Designing a minibinder against a DUF2491 domain-containing protein

The target is a protein containing a DUF2491 domain. Its binding site is made mostly of beta strands, with some neighboring loops, and mixes nonpolar and charged side chains.

Target sequence: MFNTLKALFRATTEKPPEPNTGRPVAAGLPMGISQEDLEGLRLDGRVNIKLIGLRAHPDALFRWNDDDYHHIAAVGHVDLGQGAHLVRFYLDNDTWLQANIENGQVLEYKLFDFYRVAHLSDAEFDSLINGEDKQPDSIGAQTVSLTSTTEEARSCTYQRVWGDGDSLWSPPVVFEEQVMTTESVSARHVTHHAMLYERTIEGAERMEYLLLSAESDGEGSFMVVHNVGVDVASVDIDAM

The starting design is a helical minibinder of 80 residues: MSEEERKLLEEQIEIIRDIREYLYNRGSISEEELEEKFKRLVEIQKELGGDPDIAINEALKVLYKVQLYGGFNLAKFLNQ

Folding the sequences together gives this model.
């Protein structure tokens, strides 16, 4: 799991990690990384994200038509080991911004929408995450199709990013997320079984991502989320 | 859409608003009232057949946010 996850994330990053220098720990952040390192993003802060160019591409399922600042209601942290971390800033408009961090340096940002959510029985969850050679909707299938929630009968097909591109199936990547809110005394723990997918937005030099995540709180609640997202440049993030 | 489905969707909208208010104002309803609303929301979604139309999807996003960061034991409402 650990080595597999690191290899998968390294296939999507291009920068070598740099050592941390022992920076102070902030709430919900990895040790040695500051709010300044993350554009000023913080729990209970606010953020505006500039994505105006995306509005001109009707092929995208991801929509961003909100020019206001959004409240950061929760911060999730995933320790991937070997100096790799994910920090997730959950916004008040059903979106979340992820920082991919290696050795104290932010390599990239992605913005996701909780595009489609389902609650699963135990059996449905087990089938979804253990779907080897089981066909098209299992997490880890070579392709996944997603139907628009806002446009009549439109469907988009995404290709698997993590794992061996030639395999008909790759096991979902398993990781633990710790989520903090302003109301939390301690972090909530969520187990993810996830796979990243992508497609090119027609007529654009931009990728659209599908992060398919089956999620368990360890207490009998099982959800699956189709997160649709796009890359965000750090210069387009305005945190306060 | 049948009259029964429309009524369920309207009730769902009201429940979603109440739960969303609770996420940001924990005194807006009692914990007992919140528990009843979660149970009813799950019942409505089951009666609608789990169809991932827009209204059901919005309700499921609220449930997911409660699981993810609500500071609230969602499992006791979803376990059958």
């Amino acid at each position: 799991m650990f080595n597999t996850l690191k290899a998968l994330f390294r296939a999507t990053t291009e920068k070598p990690p740099e050592p941390n220098t022992g920076r102070p720990v902030a709430a919900g952040l990895p040790m040695g990384i500051s709010q300044e390192d993350l554009e000023g993003l913080r729990l209970d802060g606010r953020v505006n994200i500039k994505l105006i160019g995306l509005r001109a591409h009707p092929d995208a399922l991801f929509r961003w038509n909100d020019d206001d600042y959004h409240h950061i209601a929760a911060v999730g942290h995933v320790d991937l080991g070997q100096g790799a971390h994910l920090v997730r800033f959950y916004l008040d408009n059903d979106t979340w911004l992820q920082a991919n961090i290696e050795n104290g340096q932010v390599l990239e940002y992605k913005l996701f929408d909780f595009y489609r959510v389902a609650h699963l029985s135990d059996a449905e969850f087990d089938s979804l995450i253990n779907g080897e050679d089981k066909q098209p909707d299992s997490i880890g299938a070579q392709t996944v199709s997603l139907t628009s929630t806002t446009e009549e009968a439109r469907s988009c097909t995404y290709q698997r990013v993590w794992g061996d591109g030639d395999s008909l199936w790759s096991p979902p990547v398993v990781f633990e997320e710790q989520v903090m809110t302003t109301e939390s005394v301690s972090a909530r723990h969520v187990t993810h079984h996830a796979m990243l997918y992508e497609r090119t937005i027609e007529g654009a030099e931009r990728m659209e991502y599908l992060l398919l995540s089956a999620e368990s709180d360890g207490e009998g609640s099982f959800m699956v989320v189709h997160n649709v997202g796009v890359d965000v440049a750090s210069v387009d993030i305005d945190a306060m | 859409m049948s009259e029964e489905e429309r009524k369920l969707l309207e009730e769902q909208i009201e429940i979603i608003r109440d739960i969303r208010e609770y996420l940001y104002n924990r005194g807006s309803i009692s914990e007992e009232e919140l528990e009843e609303k979660f149970k009813r929301l799950v019942e409505i979604q089951k009666e609608l057949g789990g169809d991932p139309d827009i209204a059901i999807n919005e309700a499921l996003k609220v449930l997911y946010k409660v699981q993810l960061y609500g500071g609230f034991n969602l499992a006791k409402f979803l376990n059958q």

All structures and effects described here are computed predictions, not measurements. Each variant is made from and compared with the reference, the best design up to that point.

The first variant, D51P, changes a binder loop residue with no steady target contact. Predicted affinity increases relative to the starting design, and the variant becomes the reference. Pro51 makes no steady contact either, but the binder's Asp53 gains a salt bridge with target Arg116, while its Lys61 trades packing on target Tyr115 for Val117. Proline restricts the backbone and may hold the loop in a shape that suits the bridge.

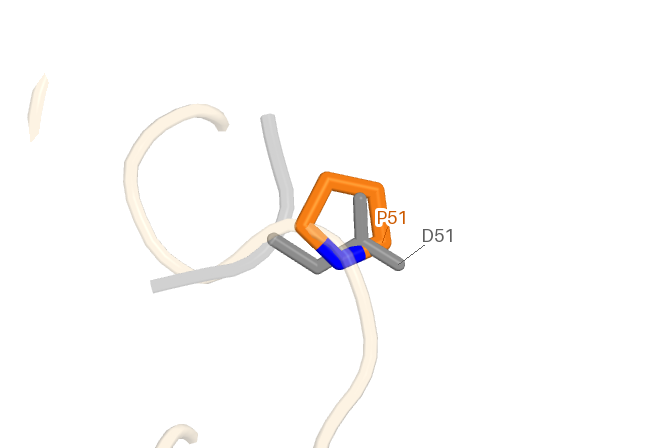
D51P is shown with the old binder laid onto the new pose, the old side chain gray and the new orange; target residues, blue in the close-ups, are too distant to appear. Only one of the repeated predictions is pictured each time, with dashes for its possible hydrogen bonds; the description keeps to bonds found in a majority of the models.

Next come Y24H, Y64F and Y69N together. Tyr24, in helix 1, grazes target Asp92. In helix 3, Tyr64 packs against target Phe114, Val117, Glu215, Met223 and Val225 and hydrogen bonds to Glu215, while Tyr69 rests on target Ala73, Ala74, Tyr90 and Thr181. The set is predicted to underperform the reference badly, with no reliable placement on the target. Phenylalanine lacks the hydroxyl that could bond to Glu215, but any of the three changes might be responsible.

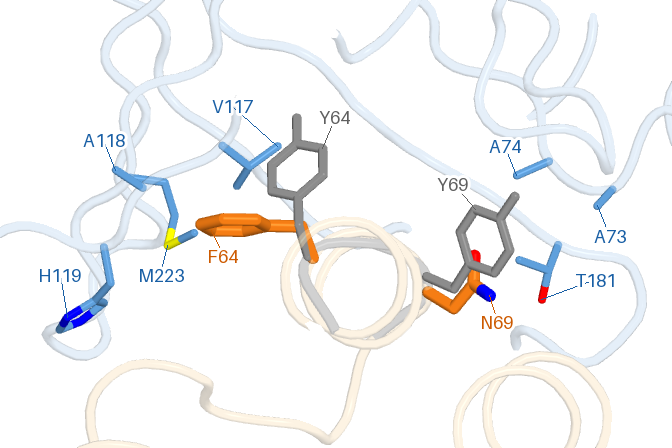
Y64F and Y69N are laid onto the earlier design's pose, near target residues including Ala73, Ala74, Val117, Thr181 and Met223.

A75S alters a helix 4 alanine that lies against target His119 and Ser221. It leaves predicted binding about as it is and is not retained. Serine keeps both contacts and adds hydrogen bonds to His119 and the backbone of target Gly220. These bonds may only repay the cost of taking the hydroxyl out of water.

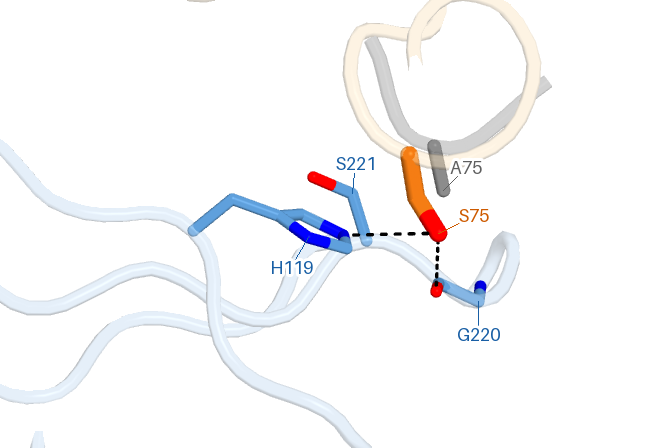
A75S is shown with target His119, Gly220 and Ser221.

Y69H replaces only the tyrosine resting on target Ala73, Ala74, Tyr90 and Thr181. Predicted affinity falls far below that of the reference, and the binder's position becomes uncertain. Keeping an aromatic ring here is evidently not enough.

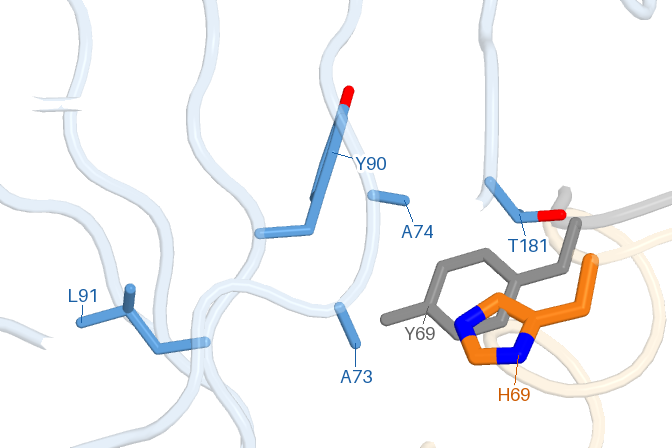
Y69H is shown with target Ala73, Ala74, Tyr90, Leu91 and Thr181.

The following variant combines R20G, K61F and Y69K. Arg20, in helix 1, forms a salt bridge with target Asp94; Lys61, in helix 3, packs on target Asp94, Phe114 and Val117; and Tyr69 lies on the patch just described. The prediction puts this set far behind the reference, without a dependable binding geometry. Removing two positive charges near Asp94 is a plausible cause, although the change at position 69 could also contribute.

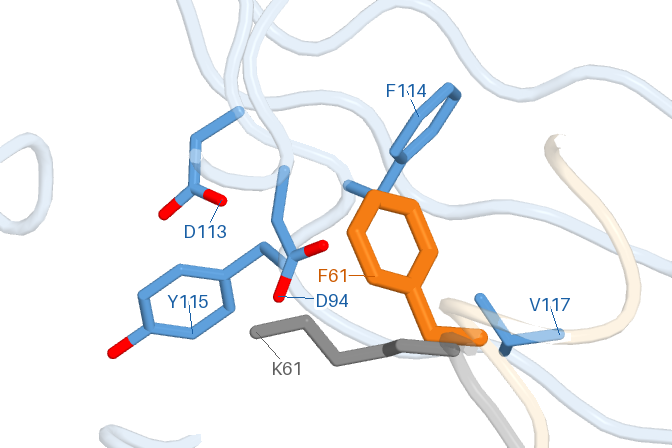
K61F is laid onto the earlier design's pose beside target Asp94, Asp113, Phe114, Tyr115 and Val117.

L68V shortens a helix 3 leucine that packs on target Tyr90 and Val179. It greatly weakens predicted binding, and no convincing complex emerges. Valine is still hydrophobic, but it probably cannot reach as far into this patch, and its branching near the backbone suits a helix less well.

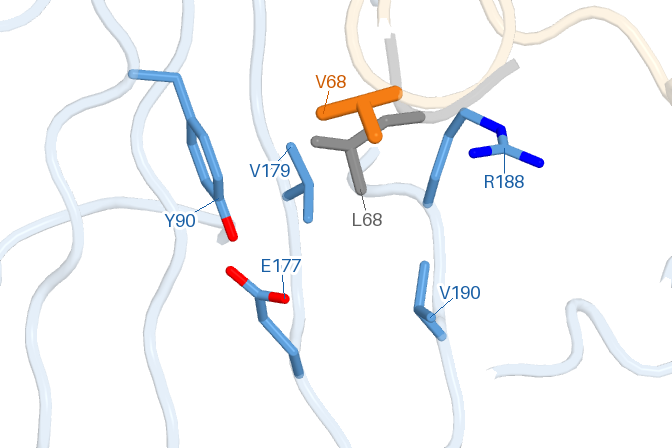
L68V is shown with target Tyr90, Glu177, Val179, Arg188 and Val190.

Y24F, I54V and F72Y change three residues at the rim: Tyr24, Ile54 in helix 3 and Phe72 in a loop brush target Asp92, Thr149 and Arg188, respectively. Predicted affinity decreases relative to the reference. Phe24 now packs on Asp92, the other two contacts stay marginal, and the binder shifts. It loses the Asp53 bridge to target Arg116 and a hydrogen bond from Lys65 to the backbone of target Leu91, while Lys61 returns from target Val117 to Tyr115. The shift may explain the decline, but it cannot be traced to one substitution.

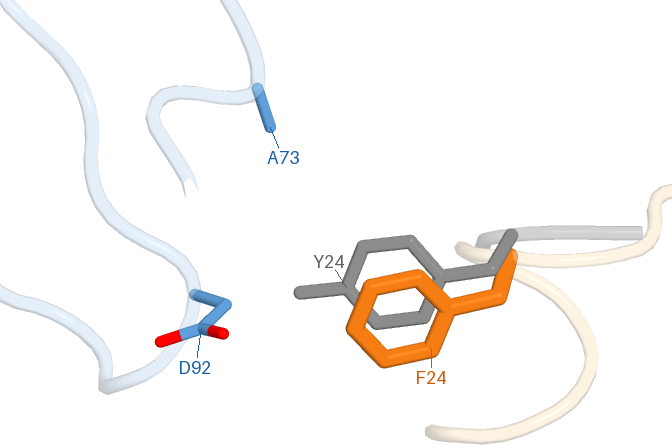
Y24F is shown with target Ala73 and Asp92.

Another variant carries I54V, E58D and L68R, all in helix 3. Ile54 skims target Thr149, Glu58 sits near the like charge of target Asp94, and Leu68 packs on target Tyr90 and Val179. The set is expected to underperform the reference by a wide margin, and its placement is unresolved. Arginine puts a charge on a nonpolar patch. Together with L68V, this suggests a need for leucine's shape and hydrophobicity, although its role is not isolated here.

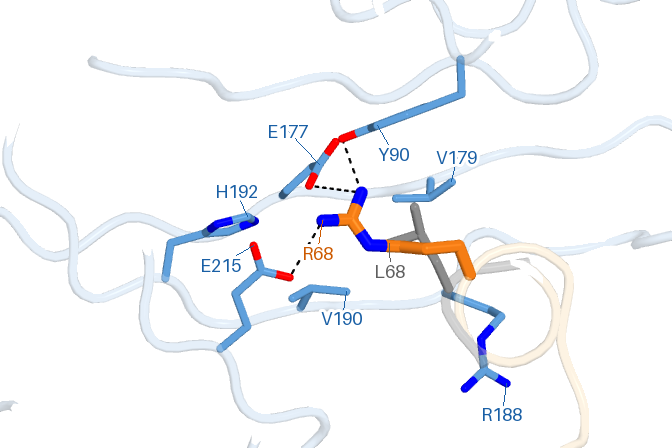
L68R is shown among target residues including Tyr90, Val179, Arg188 and Val190.

I15L, Q67F and L78F are tested together. Ile15, in helix 1, has no steady target contact. Gln67, in helix 3, hydrogen bonds to target Ser221 and, through its backbone, to target Arg188, and Leu78, in helix 4, lies against target His119. The set strengthens predicted binding, and all three substitutions enter the reference. Phe67 keeps the backbone bond and spreads across target Val190, Glu215, Ser216, Asp217, Ser221 and Met223. Leu15 stays out of contact, Phe78 still meets His119, and several smaller contacts rearrange. The broad packing of Phe67 is the likeliest source of the gain, though it is never tested alone.

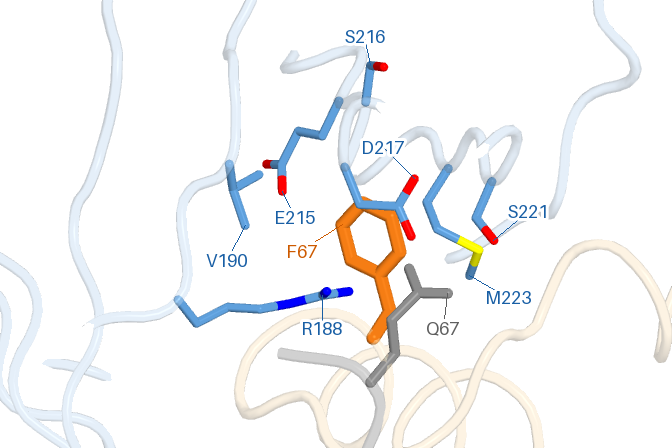
Q67F is shown with target Arg188, Val190, Glu215, Ser216, Asp217, Ser221 and Met223.

I54E places a negative charge where isoleucine grazes target Thr149. Predicted affinity drops below that of the reference. Glu54 only brushes target Thr149 and Thr150, and the adjacent binder Asp53 loses its bridge to target Arg116. That indirect loss may matter more than the contacts of residue 54 itself.

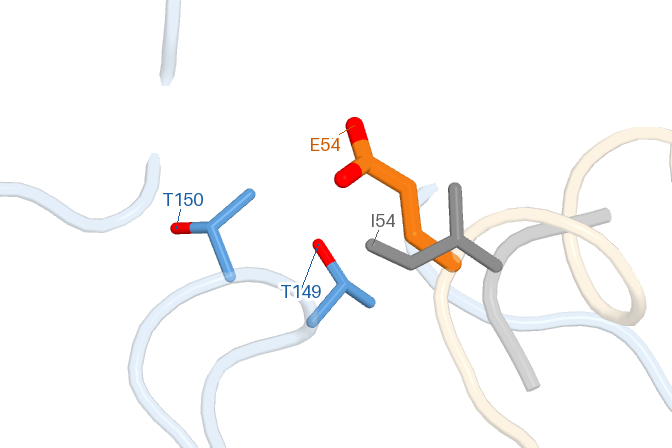
I54E is shown with target Thr149 and Thr150.

N73D changes a binder loop asparagine in light contact with target Glu219 and Ser221. It roughly matches the reference in the prediction and is set aside. Asp73 has no steady partner, and the binder's Leu68 loses contact with target Val179. Neither of the lost interactions appears to contribute much.

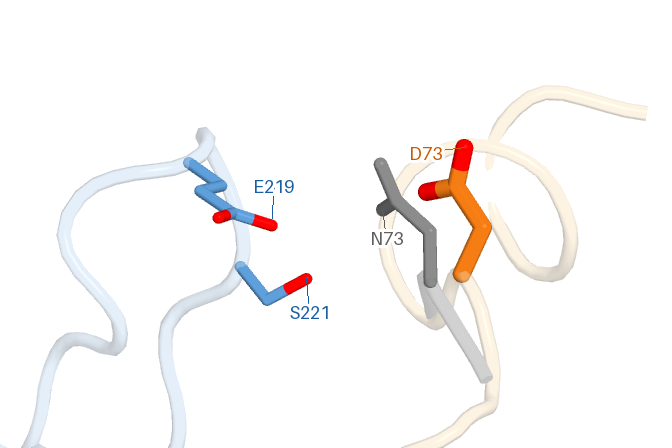
N73D is shown with target Glu219 and Ser221.

The next substitutions are K61Q, K65E and L74K. Both helix 3 lysines pack on target Phe114. Lys61 also touches target Asp94 and bonds to the Phe114 backbone, while Lys65 bridges to Asp94 and bonds to the backbone of target Leu91. Leu74, in helix 4, hydrogen bonds through its backbone to target Ser221. The set weakens predicted binding severely, leaving no trustworthy docked arrangement. Replacing two positive charges with a neutral and a negative group probably creates repulsion at Asp94, but L74K may share the responsibility.

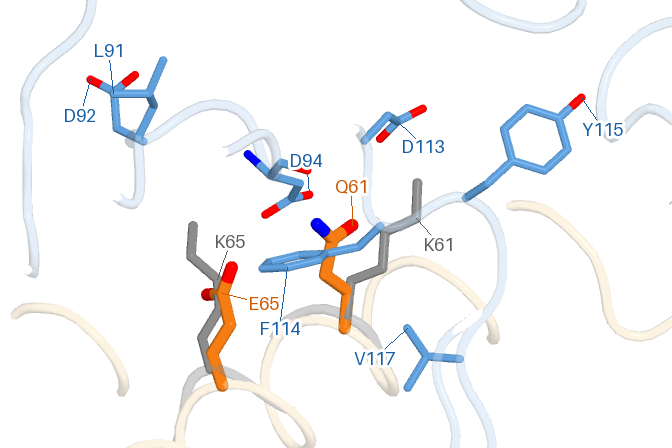
K61Q and K65E are laid onto the earlier design's pose, near target residues including Leu91, Asp94 and Phe114.

R20D reverses the charge of the arginine paired with target Asp94. Predicted affinity decreases relative to the reference. Asp20 now faces a like charge, and the Asp53 bridge to target Arg116 also disappears. New packing of binder Tyr24 on target Ala73 and binder Arg26 on target Glu183 apparently cannot make up for the lost bridges.

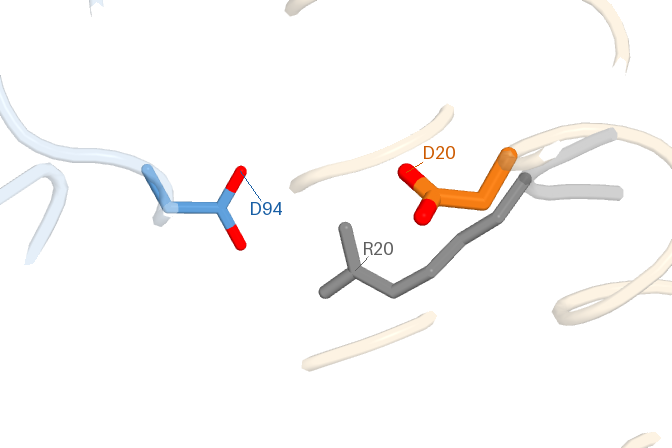
R20D is shown with target Asp94.

Y69D puts a short acidic side chain in place of the ring on target Ala73, Ala74, Tyr90 and Thr181. It is predicted to outperform the reference and is carried forward. Asp69 touches only Thr181. The binder's Leu74 gains packing on target Met223, while its Leu68 and Ala75 lose contact with target Val179 and Gly220. These contacts do not explain the gain. Since histidine fares so poorly here, as do the sets containing asparagine or lysine, the negative charge may matter more than the smaller size, although no salt bridge appears.

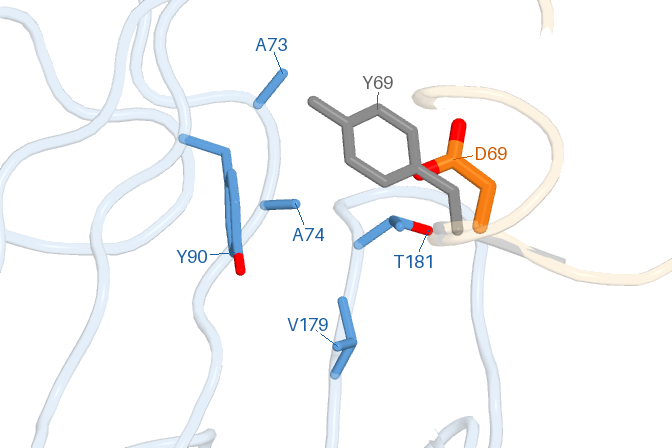
Y69D is shown with target Ala73, Ala74, Tyr90, Val179 and Thr181.

R20K exchanges the arginine bridging to target Asp94 for another positive residue. It sharply weakens predicted binding. Lys20 makes no steady contact, and the binder's Lys65 packs on Asp94 but loses its bond to the backbone of target Leu91. Arginine's longer reach and forked tip may be needed for the bridge. The contacts do not reveal why lysine costs more than aspartate did on the earlier reference.

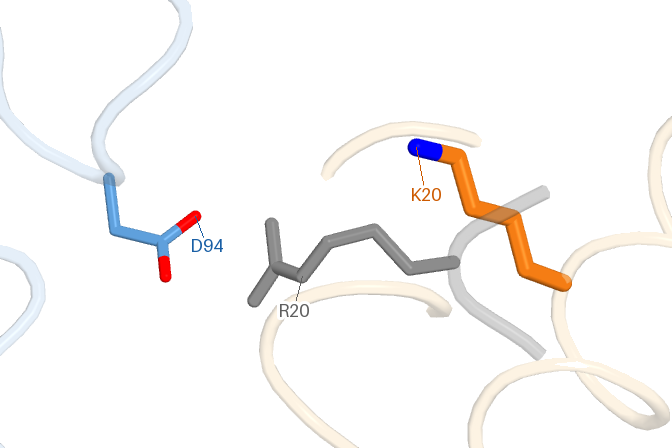
R20K is shown with target Asp94.

I54E is now made in the reference containing Asp69, where Ile54 still just reaches target Thr149. Predicted affinity is about equal to that of the reference, which stays unchanged. Glu54 again skims target Thr149 and Thr150, but this time the Asp53 bridge survives. This supports the idea that the earlier penalty was indirect.

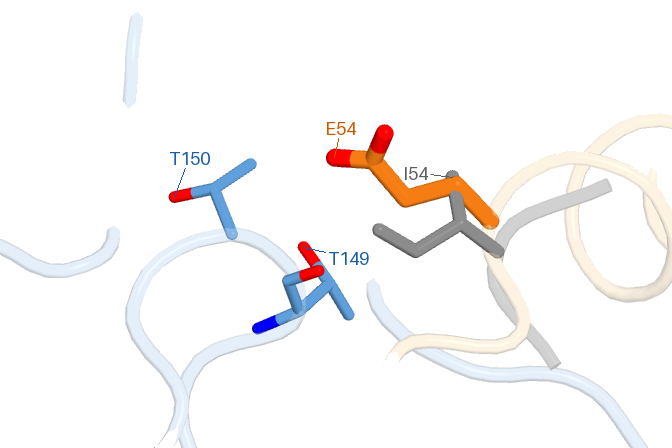
I54E is shown beside target Thr149 and Thr150.

A further variant combines F67R, D69Y and L74I. Phe67 covers the target patch that includes Val190, Asp217 and Met223, Asp69 touches target Thr181, and Leu74 packs on Met223 and bonds through its backbone to target Ser221. The set falls far short of the reference in the prediction. Arg67 forms a salt bridge with Asp217 and hydrogen bonds to Ser221 and the backbone of target Glu215, but packs less widely. Tyr69 regains target Ala73 and Ala74. Ile74 still touches Met223, but the backbone bonds from binder residues 74 and 75 to Ser221 are gone. The new polar contacts seem not to compensate, though reversing the favorable Y69D probably adds to the loss.

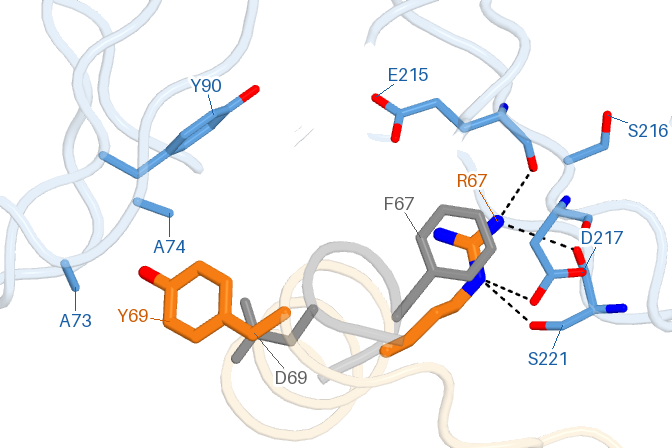
F67R and D69Y are shown with target Ala73, Ala74, Tyr90, Glu215, Ser216, Asp217 and Ser221.

The best design overall carries I15L, D51P, Q67F, Y69D and L78F. It has a confidently modelled interface and is predicted to bind far better than the starting design.

Final sequence: MSEEERKLLEEQIELIRDIREYLYNRGSISEEELEEKFKRLVEIQKELGGPPDIAINEALKVLYKVFLDGGFNLAKFFNQ

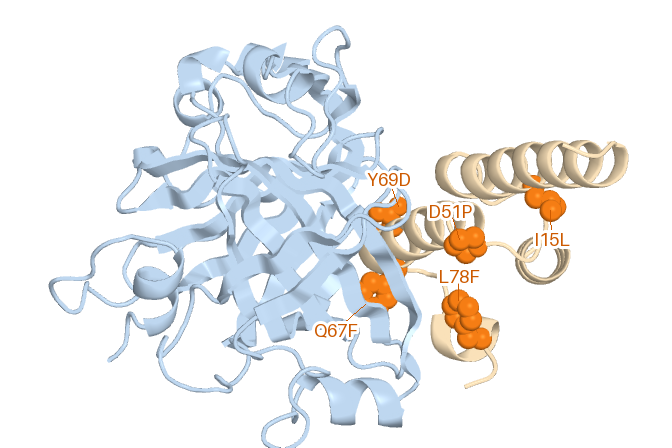
The final complex is shown with the target pale blue, the binder pale orange and the side chains that differ from the start as orange spheres.

For this target, the predictions favor an interface carried by binder helix 3. Tyr64 lays a ring across target Phe114, Val117, Met223 and Val225 while bonding to Glu215, and Phe67 covers the adjoining patch around target Val190. Position 68 favors leucine against target Tyr90, and position 69 favors aspartate among the residues tried. Binder Leu60 and Asn57 add packing on target Val117 and bonds to the strand's backbone, while helix 4 meets target Ser221, Met223 and His119.

Around this core, the predictions favor arginine at binder position 20 and lysines at 61 and 65 near target Asp94, along with proline at 51 and the bridge from Asp53 to target Arg116. They disfavor a shorter or charged side chain at 68, histidine at 69, aspartate or even lysine at 20, and rim changes that displace the binder. Added polar groups at binder positions 54, 73 and 75 bring no predicted benefit.